# Nanobody variants against a FeoA-like protein

The target was the ferrous iron transporter FeoA-like domain-containing protein from Chloroflexota.

Target sequence: MIPVAVMNLSMAASGEKVRMVSIQGGHELRKRLADLGLNIGEEVYVIQVACDGPMLLGVKDSRLAIGRGMAHKIMVEPA

Starting nanobody (VHH), numbered sequentially along the chain: QWQLVESGGGLVQAGGSLRLSCTASGFTISSYIMAWYRQTAGNEREWVAFISKRGSASYAKSVKGRFTISRDNAKNTVYLQMNSLKPEDTAVYYCATYVPDPDGIETPGYWGQGTPVTVSS

Co-folded model of the target and the binder:
Amino acid sequence: MIPVAVMNLSMAASGEKVRMVSIQGGHELRKRLADLGLNIGEEVYVIQVACDGPMLLGVKDSRLAIGRGMAHKIMVEPA
Amino acid sequence: QWQLVESGGGLVQAGGSLRLSCTASGFTISSYIMAWYRQTAGNEREWVAFISKRGSASYAKSVKGRFTISRDNAKNTVYLQMNSLKPEDTAVYYCATYVPDPDGIETPGYWGQGTPVTVSS
């Protein structure tokens, strides 16, 4: 069985580099993420995944944190 | 008014150590992600270290194992202990507070004025 390459961002591990595939949300959410550099096709570095807090991400020059619920809405593939 | 003031910078020889402090006023840091960034002339600010609300730390690859970020919520202060300093660590060091937006995305929203660090060879 060939595994599916696309996963929720919440499933990514610290140190992984992933690429954004889609965002499960409305126009406002997509616009907010785009303003922060989180666009479809953009590479994202997972800096920290702590079980007790948000995910810390690197996108180009930006370092941002998102909650686990938001991470479930972002689909990614290995980069 | 939210304010961050860095201190502890200076001139140090390679291999030496410095401890930077960042004291907040106008808010309490206990509810916020705190970070250290640094900047050399002509370049964008570079992330150095991140400390979560509960004290979990993460570091840039270039400083991991040499630098330690910590927080003392009672003193409203974040620290950066810098050991085994290299000339490449020469920069102005900035403290930052991450600020959540209505969607819960957190980005640096408040910055200190910076404290210069020079590491001579």

All structures and effects on binding were predicted computationally, and none was measured.

## CDR2 and the CDR3 stretch facing the target's helices

R54S, in the binder's CDR2, made no appreciable difference to the calculation. Arg54 had only grazed target Asp52, and serine made no consistent contact, so there was probably little to lose. The starting design remained the parent, the best design so far and the basis for each new mutant.

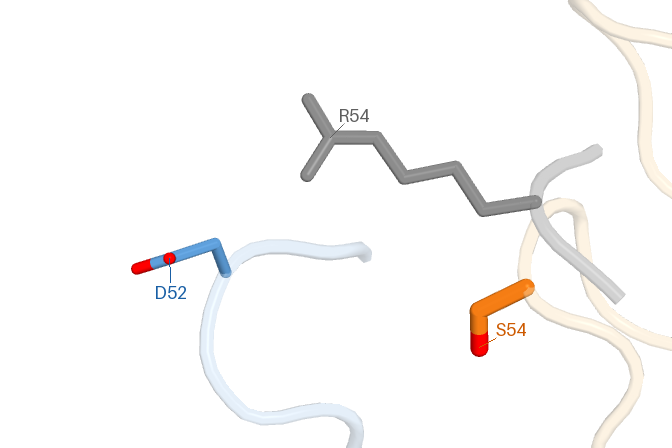
R54S is shown near target Asp52, with the old side chain in gray, the new one in orange and the target in blue. The close-ups each come from a single predicted structure, whose polar contacts are dashed; the description keeps to bonds found in a majority of the models.

I105M, in CDR3, was disfavored by the calculation. Ile105 had nestled against target Leu33, Leu36 and Ile66, whereas the mutant could not be placed reliably on the target. This hydrophobic patch may suit a compact, branched side chain better than a long, flexible one. Isoleucine was kept.

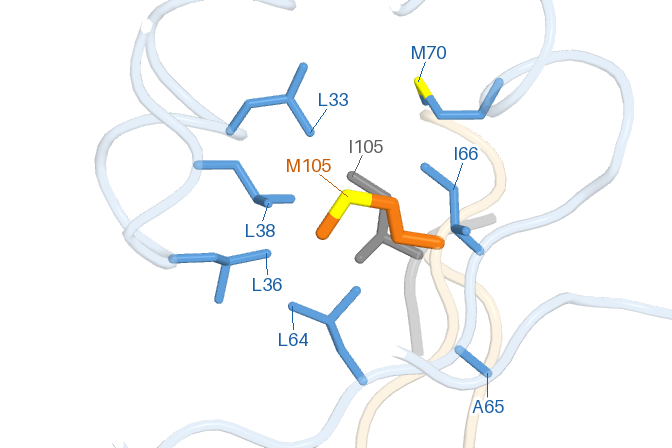
I105M is shown among target residues including Leu33, Leu36 and Ile66.

The calculation strongly disfavored G104V, one position earlier. Gly104 had lightly brushed target Ala65, Ile66 and Gly67, and with valine no dependable binding arrangement emerged. Valine needs more room and permits fewer backbone conformations, which may have mattered in this parent, but no contacts were available to confirm it. Glycine stayed.

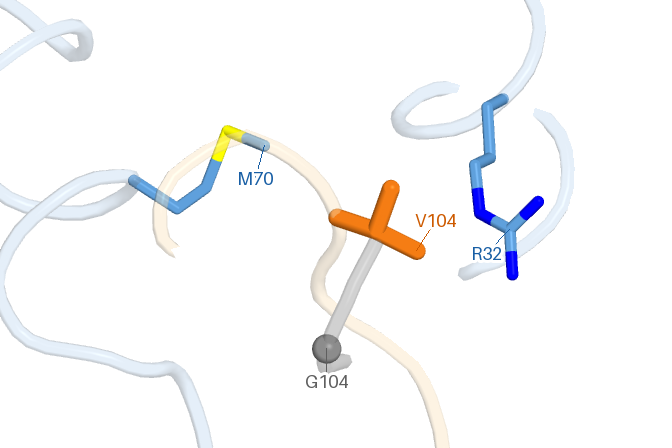
G104V is shown with target Arg32 and Met70.

D103Y, also in CDR3, was strongly favored and became the parent. Asp103 had formed a salt bridge with target Arg32 and leaned on Met70. Tyrosine gave up the charge pair and lay against target Leu29, Arg32 and Met70, while binder Ile105 lost its contact with target Ile66. Covering these helical side chains with a broad ring was apparently worth more than the salt bridge, perhaps because binder Asp101 already paired with the same arginine.

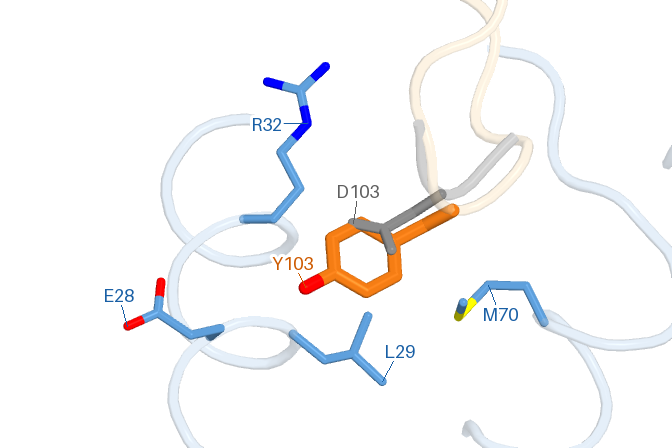
D103Y is shown with target Glu28, Leu29, Arg32 and Met70.

## CDR3 across the helices and the Arg63–Ile66 strand

P108D, farther along CDR3, was heavily disfavored and was dropped. Like proline, aspartate only skimmed target Arg63, forming no salt bridge despite its opposite charge. Binder Tyr103 lost its packing with target Met70, although binder Ser58 and Ile105 gained contacts with target Gln48 and Ile66, respectively. An unpaired charge may have unsettled the loop, but these shifts did not clearly account for so large a penalty.

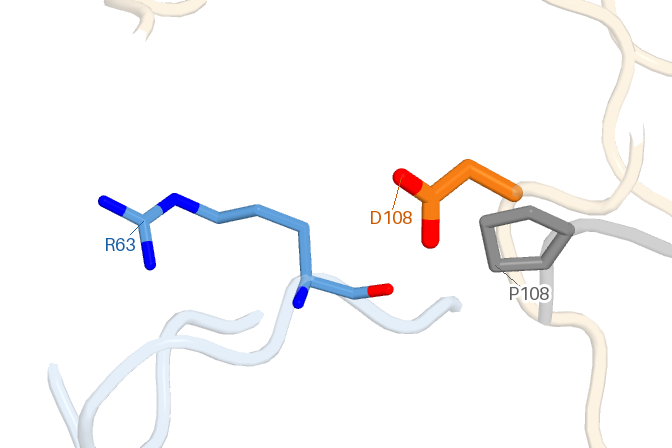
P108D is shown beside target Arg63.

Y103W came out about level with the parent, so tyrosine stayed. Tryptophan covered the same target residues, Leu29, Arg32 and Met70, and extended to Glu28, while binder Ile105 regained target Ile66. A single ring seemed to supply most of what this patch could reward.

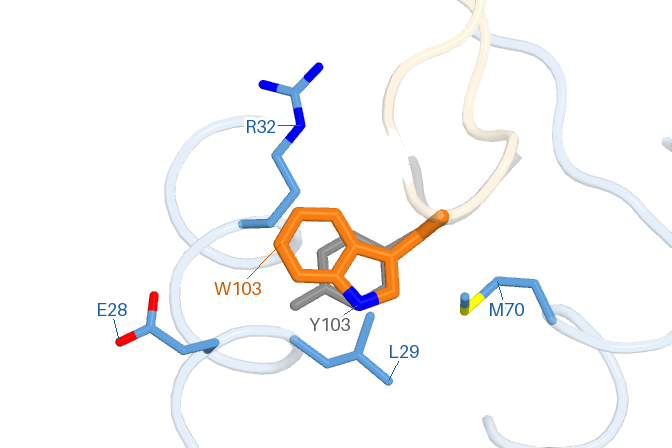
Y103W is shown with target Glu28, Leu29, Arg32 and Met70.

The calculation favored E106F, and this CDR3 substitution was carried forward. Both residues packed against target Ala65 and shared a backbone-to-backbone hydrogen bond with it, but phenylalanine also reached target Pro54. Elsewhere, binder Ile33 closed onto that proline, binder Arg54 settled against target Asp52, and binder Gly104 gained a main-chain hydrogen bond with target Gly67. A nonpolar ring plausibly matched the proline and alanine surface better than a carboxylate did, helping the surrounding loops to seat.

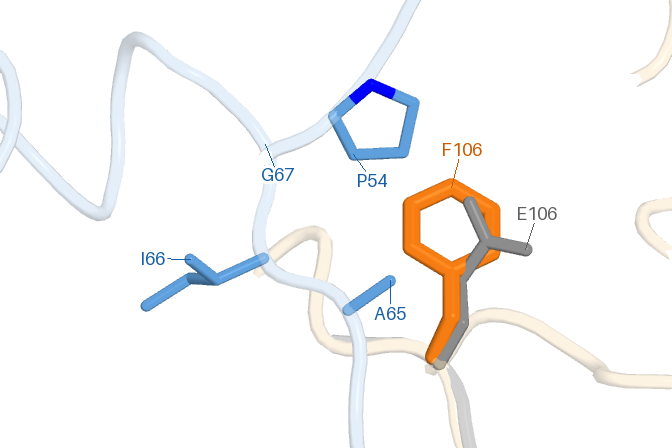
E106F is shown with target Pro54, Ala65, Ile66 and Gly67.

T107Y, next along the loop, was strongly disfavored, and threonine was retained. Thr107 had made glancing contact with target Arg32, Leu36 and Leu64, and tyrosine merely brushed Arg32 and Leu64. The ring added bulk without firm packing and may have been hard to accommodate, though the contacts left the size of the effect unexplained.

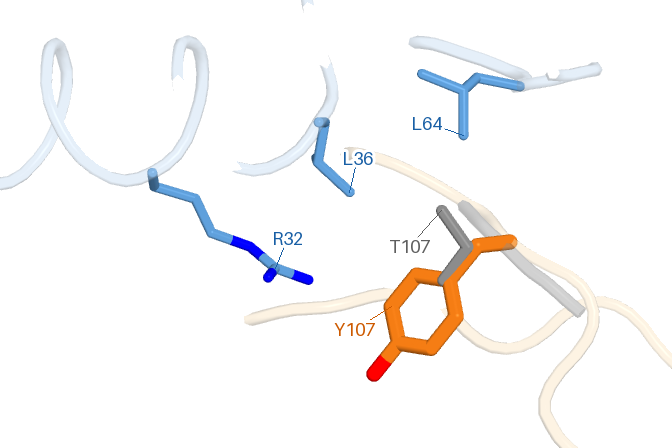
T107Y is shown near target Arg32, Leu36 and Leu64.

F106I was disfavored by a wide margin, leaving Phe106 in place. Isoleucine still touched target Pro54 and Ala65 and kept the backbone hydrogen bond. However, binder Ile33 lost its packing with target Pro54, as did binder Tyr98 with target Arg63, while binder Tyr103 picked up target Glu28. A side chain that branches next to the backbone may have supported its neighbors less well than the flat ring.

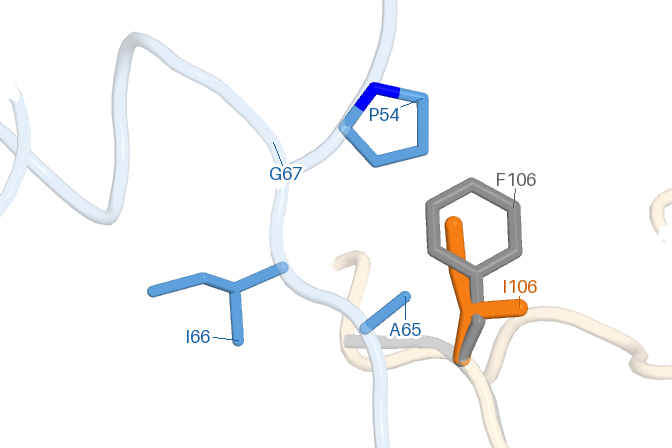
F106I is shown with target Pro54, Ala65, Ile66 and Gly67.

## CDR2 and CDR3 around target Gln48, Pro54 and Gly67

S52Q, in CDR2, was favored by the calculation and joined D103Y/E106F in the parent. Ser52 had made no lasting contact with the target. Glutamine hydrogen-bonded to target Gln48 and to the backbone of target Pro54, suggesting that its extra length brought a polar group within reach of both.

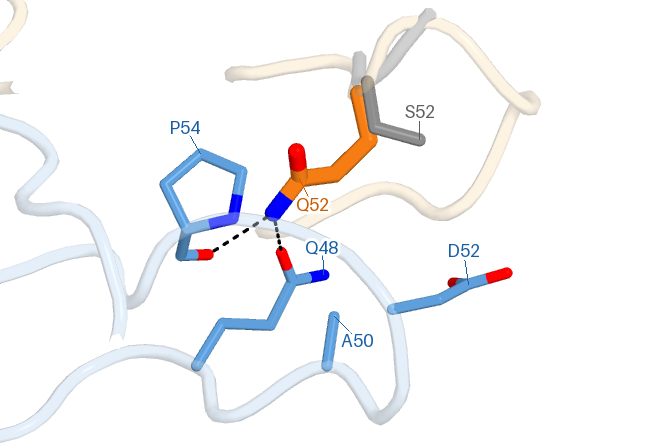
S52Q is shown with target Gln48, Ala50, Asp52 and Pro54.

The calculation disfavored F106L, which was not kept. Leucine preserved the packing and backbone hydrogen bond with target Ala65 but fell short of Pro54. Binder Trp47 lost target Leu56, binder Phe50 traded target Ala65 for Arg63, and the bond from binder Gly104 to target Gly67 disappeared. Hydrophobicity alone did not appear to replace the ring's reach and shape.

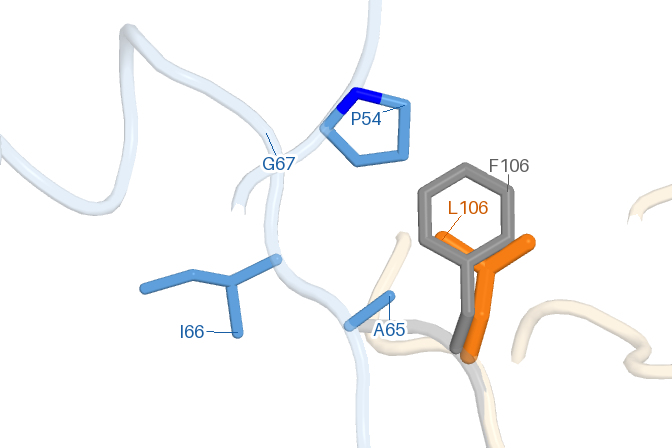
F106L is shown with target Pro54, Ala65, Ile66 and Gly67.

G104V, now made in the S52Q/D103Y/E106F parent, was roughly neutral, and glycine was retained. Valine kept the main-chain hydrogen bond with target Gly67 and also rested against that residue, while binder Ile105 gained target Met70. The same substitution had been strongly disfavored in the starting design. A better-anchored CDR3 may have absorbed it here, although that tolerance could not be assigned to any one intervening substitution.

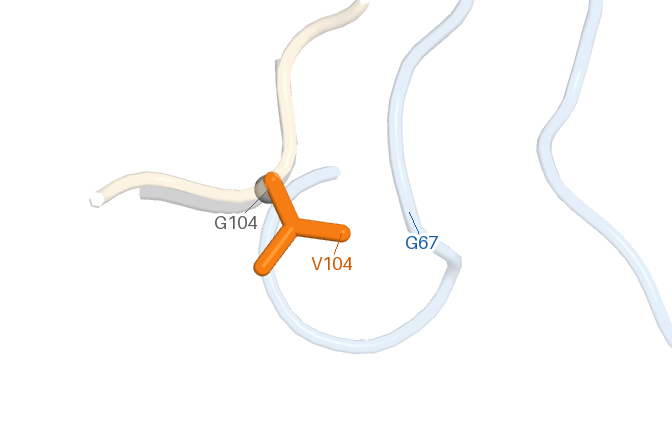
G104V is shown beside target Gly67.

F106V was strongly disfavored and was set aside. Valine held on to target Ala65 through packing and the backbone hydrogen bond, but neither it nor binder Ile33 packed against target Pro54. Binder Trp47 lost target Leu56, binder Phe50 moved from target Ala65 to Ile47 and Arg63, and binder Tyr103 gained target Glu28. Valine and isoleucine both branch at the β-carbon and both cost Ile33 its contact, which may explain why their penalties exceeded leucine's.

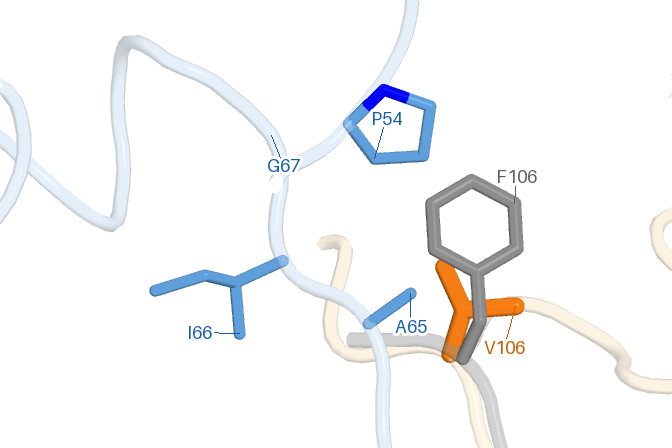
F106V is shown with target Pro54, Ala65, Ile66 and Gly67.

The CDR2 substitution S56K was neither favored nor disfavored, so the parent stood. Ser56 had scarcely reached target Gln48, whereas lysine lay along it and hydrogen-bonded to the backbone of target Val49. The cost of ordering and partly desolvating a flexible, charged side chain may have offset those contacts.

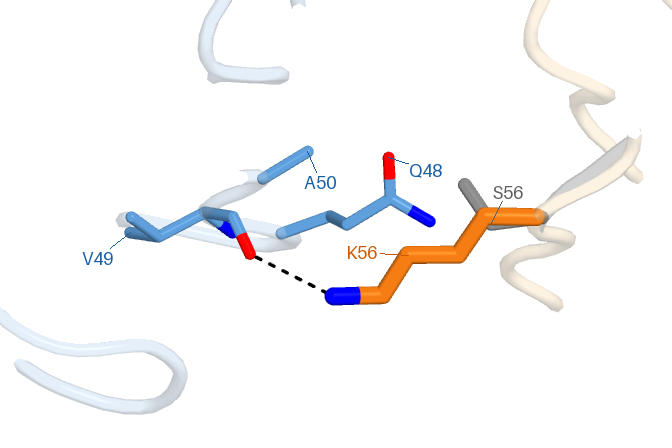
S56K is shown with target Gln48, Val49 and Ala50.

## CDR3 beside target Arg63 and Arg32

P108A left the calculation essentially unchanged and was not adopted. Proline's faint contact with target Arg63 vanished, and alanine found no stable partner. The proline ring thus seemed dispensable. The earlier P108D penalty more likely arose from aspartate itself, although the two mutants had different parents.

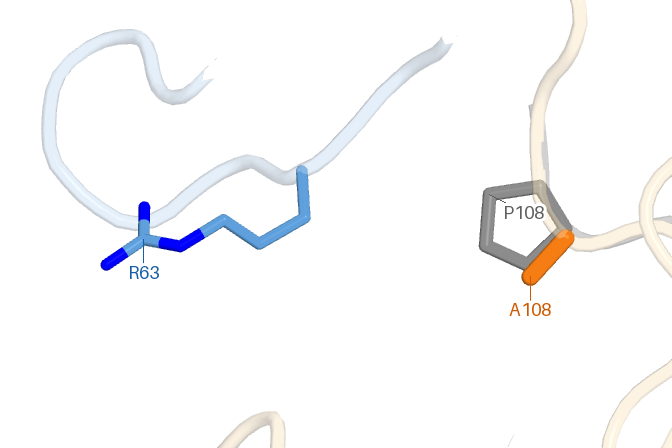
P108A is shown near target Arg63.

Y103F was on a par with the parent, which kept its tyrosine. Phenylalanine retained the packing against target Leu29, Arg32 and Met70 and added Glu28, while binder Ser58 ceased to pack against target Gln48. Together with Y103W, this suggested that the aromatic surface mattered here and the hydroxyl contributed little.

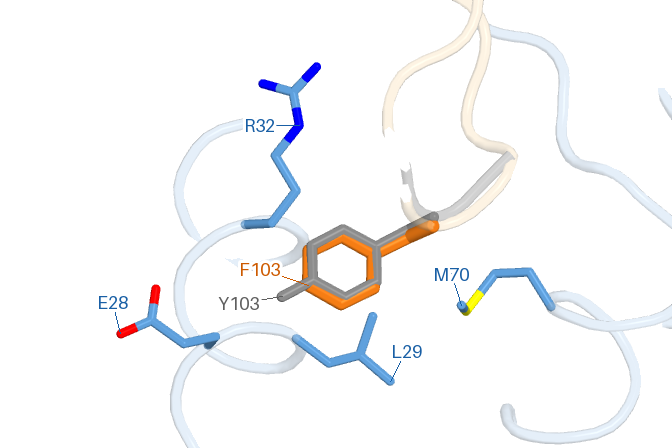
Y103F is shown with target Glu28, Leu29, Arg32 and Met70.

## The interface as a whole

The best design of the series was S52Q/D103Y/E106F. The calculation strongly favored it over the starting nanobody, and its interface was predicted with confidence.

Final sequence: QWQLVESGGGLVQAGGSLRLSCTASGFTISSYIMAWYRQTAGNEREWVAFIQKRGSASYAKSVKGRFTISRDNAKNTVYLQMNSLKPEDTAVYYCATYVPDPYGIFTPGYWGQGTPVTVSS

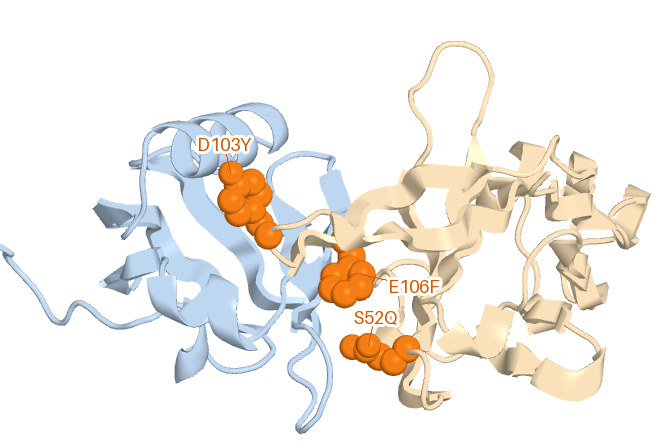
The final complex is shown with the target in pale blue, the binder in pale orange and the S52Q/D103Y/E106F side chains as orange spheres.

The predictions favored a CDR3 with aromatic side chains at two sites. At binder position 103, tyrosine, phenylalanine and tryptophan served about equally against target Leu29, Arg32 and Met70. At position 106, phenylalanine was the best residue tried against target Pro54 and Ala65, with CDR1 Ile33 sharing the proline. Between them, isoleucine was preferred to methionine at 105, facing target Leu36 and Ile66. Binder Tyr98, Phe106 and Gly104 hydrogen-bonded to the target backbone at Arg63, Ala65 and Gly67, respectively, and binder Asp101 paired with target Arg32.

In CDR2, the predictions favored a polar side chain at 52 with glutamine's reach, linking target Gln48 and the Pro54 backbone. Binder Ala57 and Ser58 also hydrogen-bonded to that Gln48, and binder Trp47 and Phe50 covered the strand surface around target Leu56, though these four positions were never varied. Binder Arg54 formed a salt bridge with target Asp52 in the final model, but had been replaceable in the starting design.

The calculations argued against aliphatic replacements for binder Phe106, especially β-branched ones, and against tyrosine at 107 and aspartate at 108. Glycine was the safer choice at 104, where tolerance of valine depended on the parent. Extra contacts from lysine at 56 or a larger ring at 103 brought no predicted gain in binding.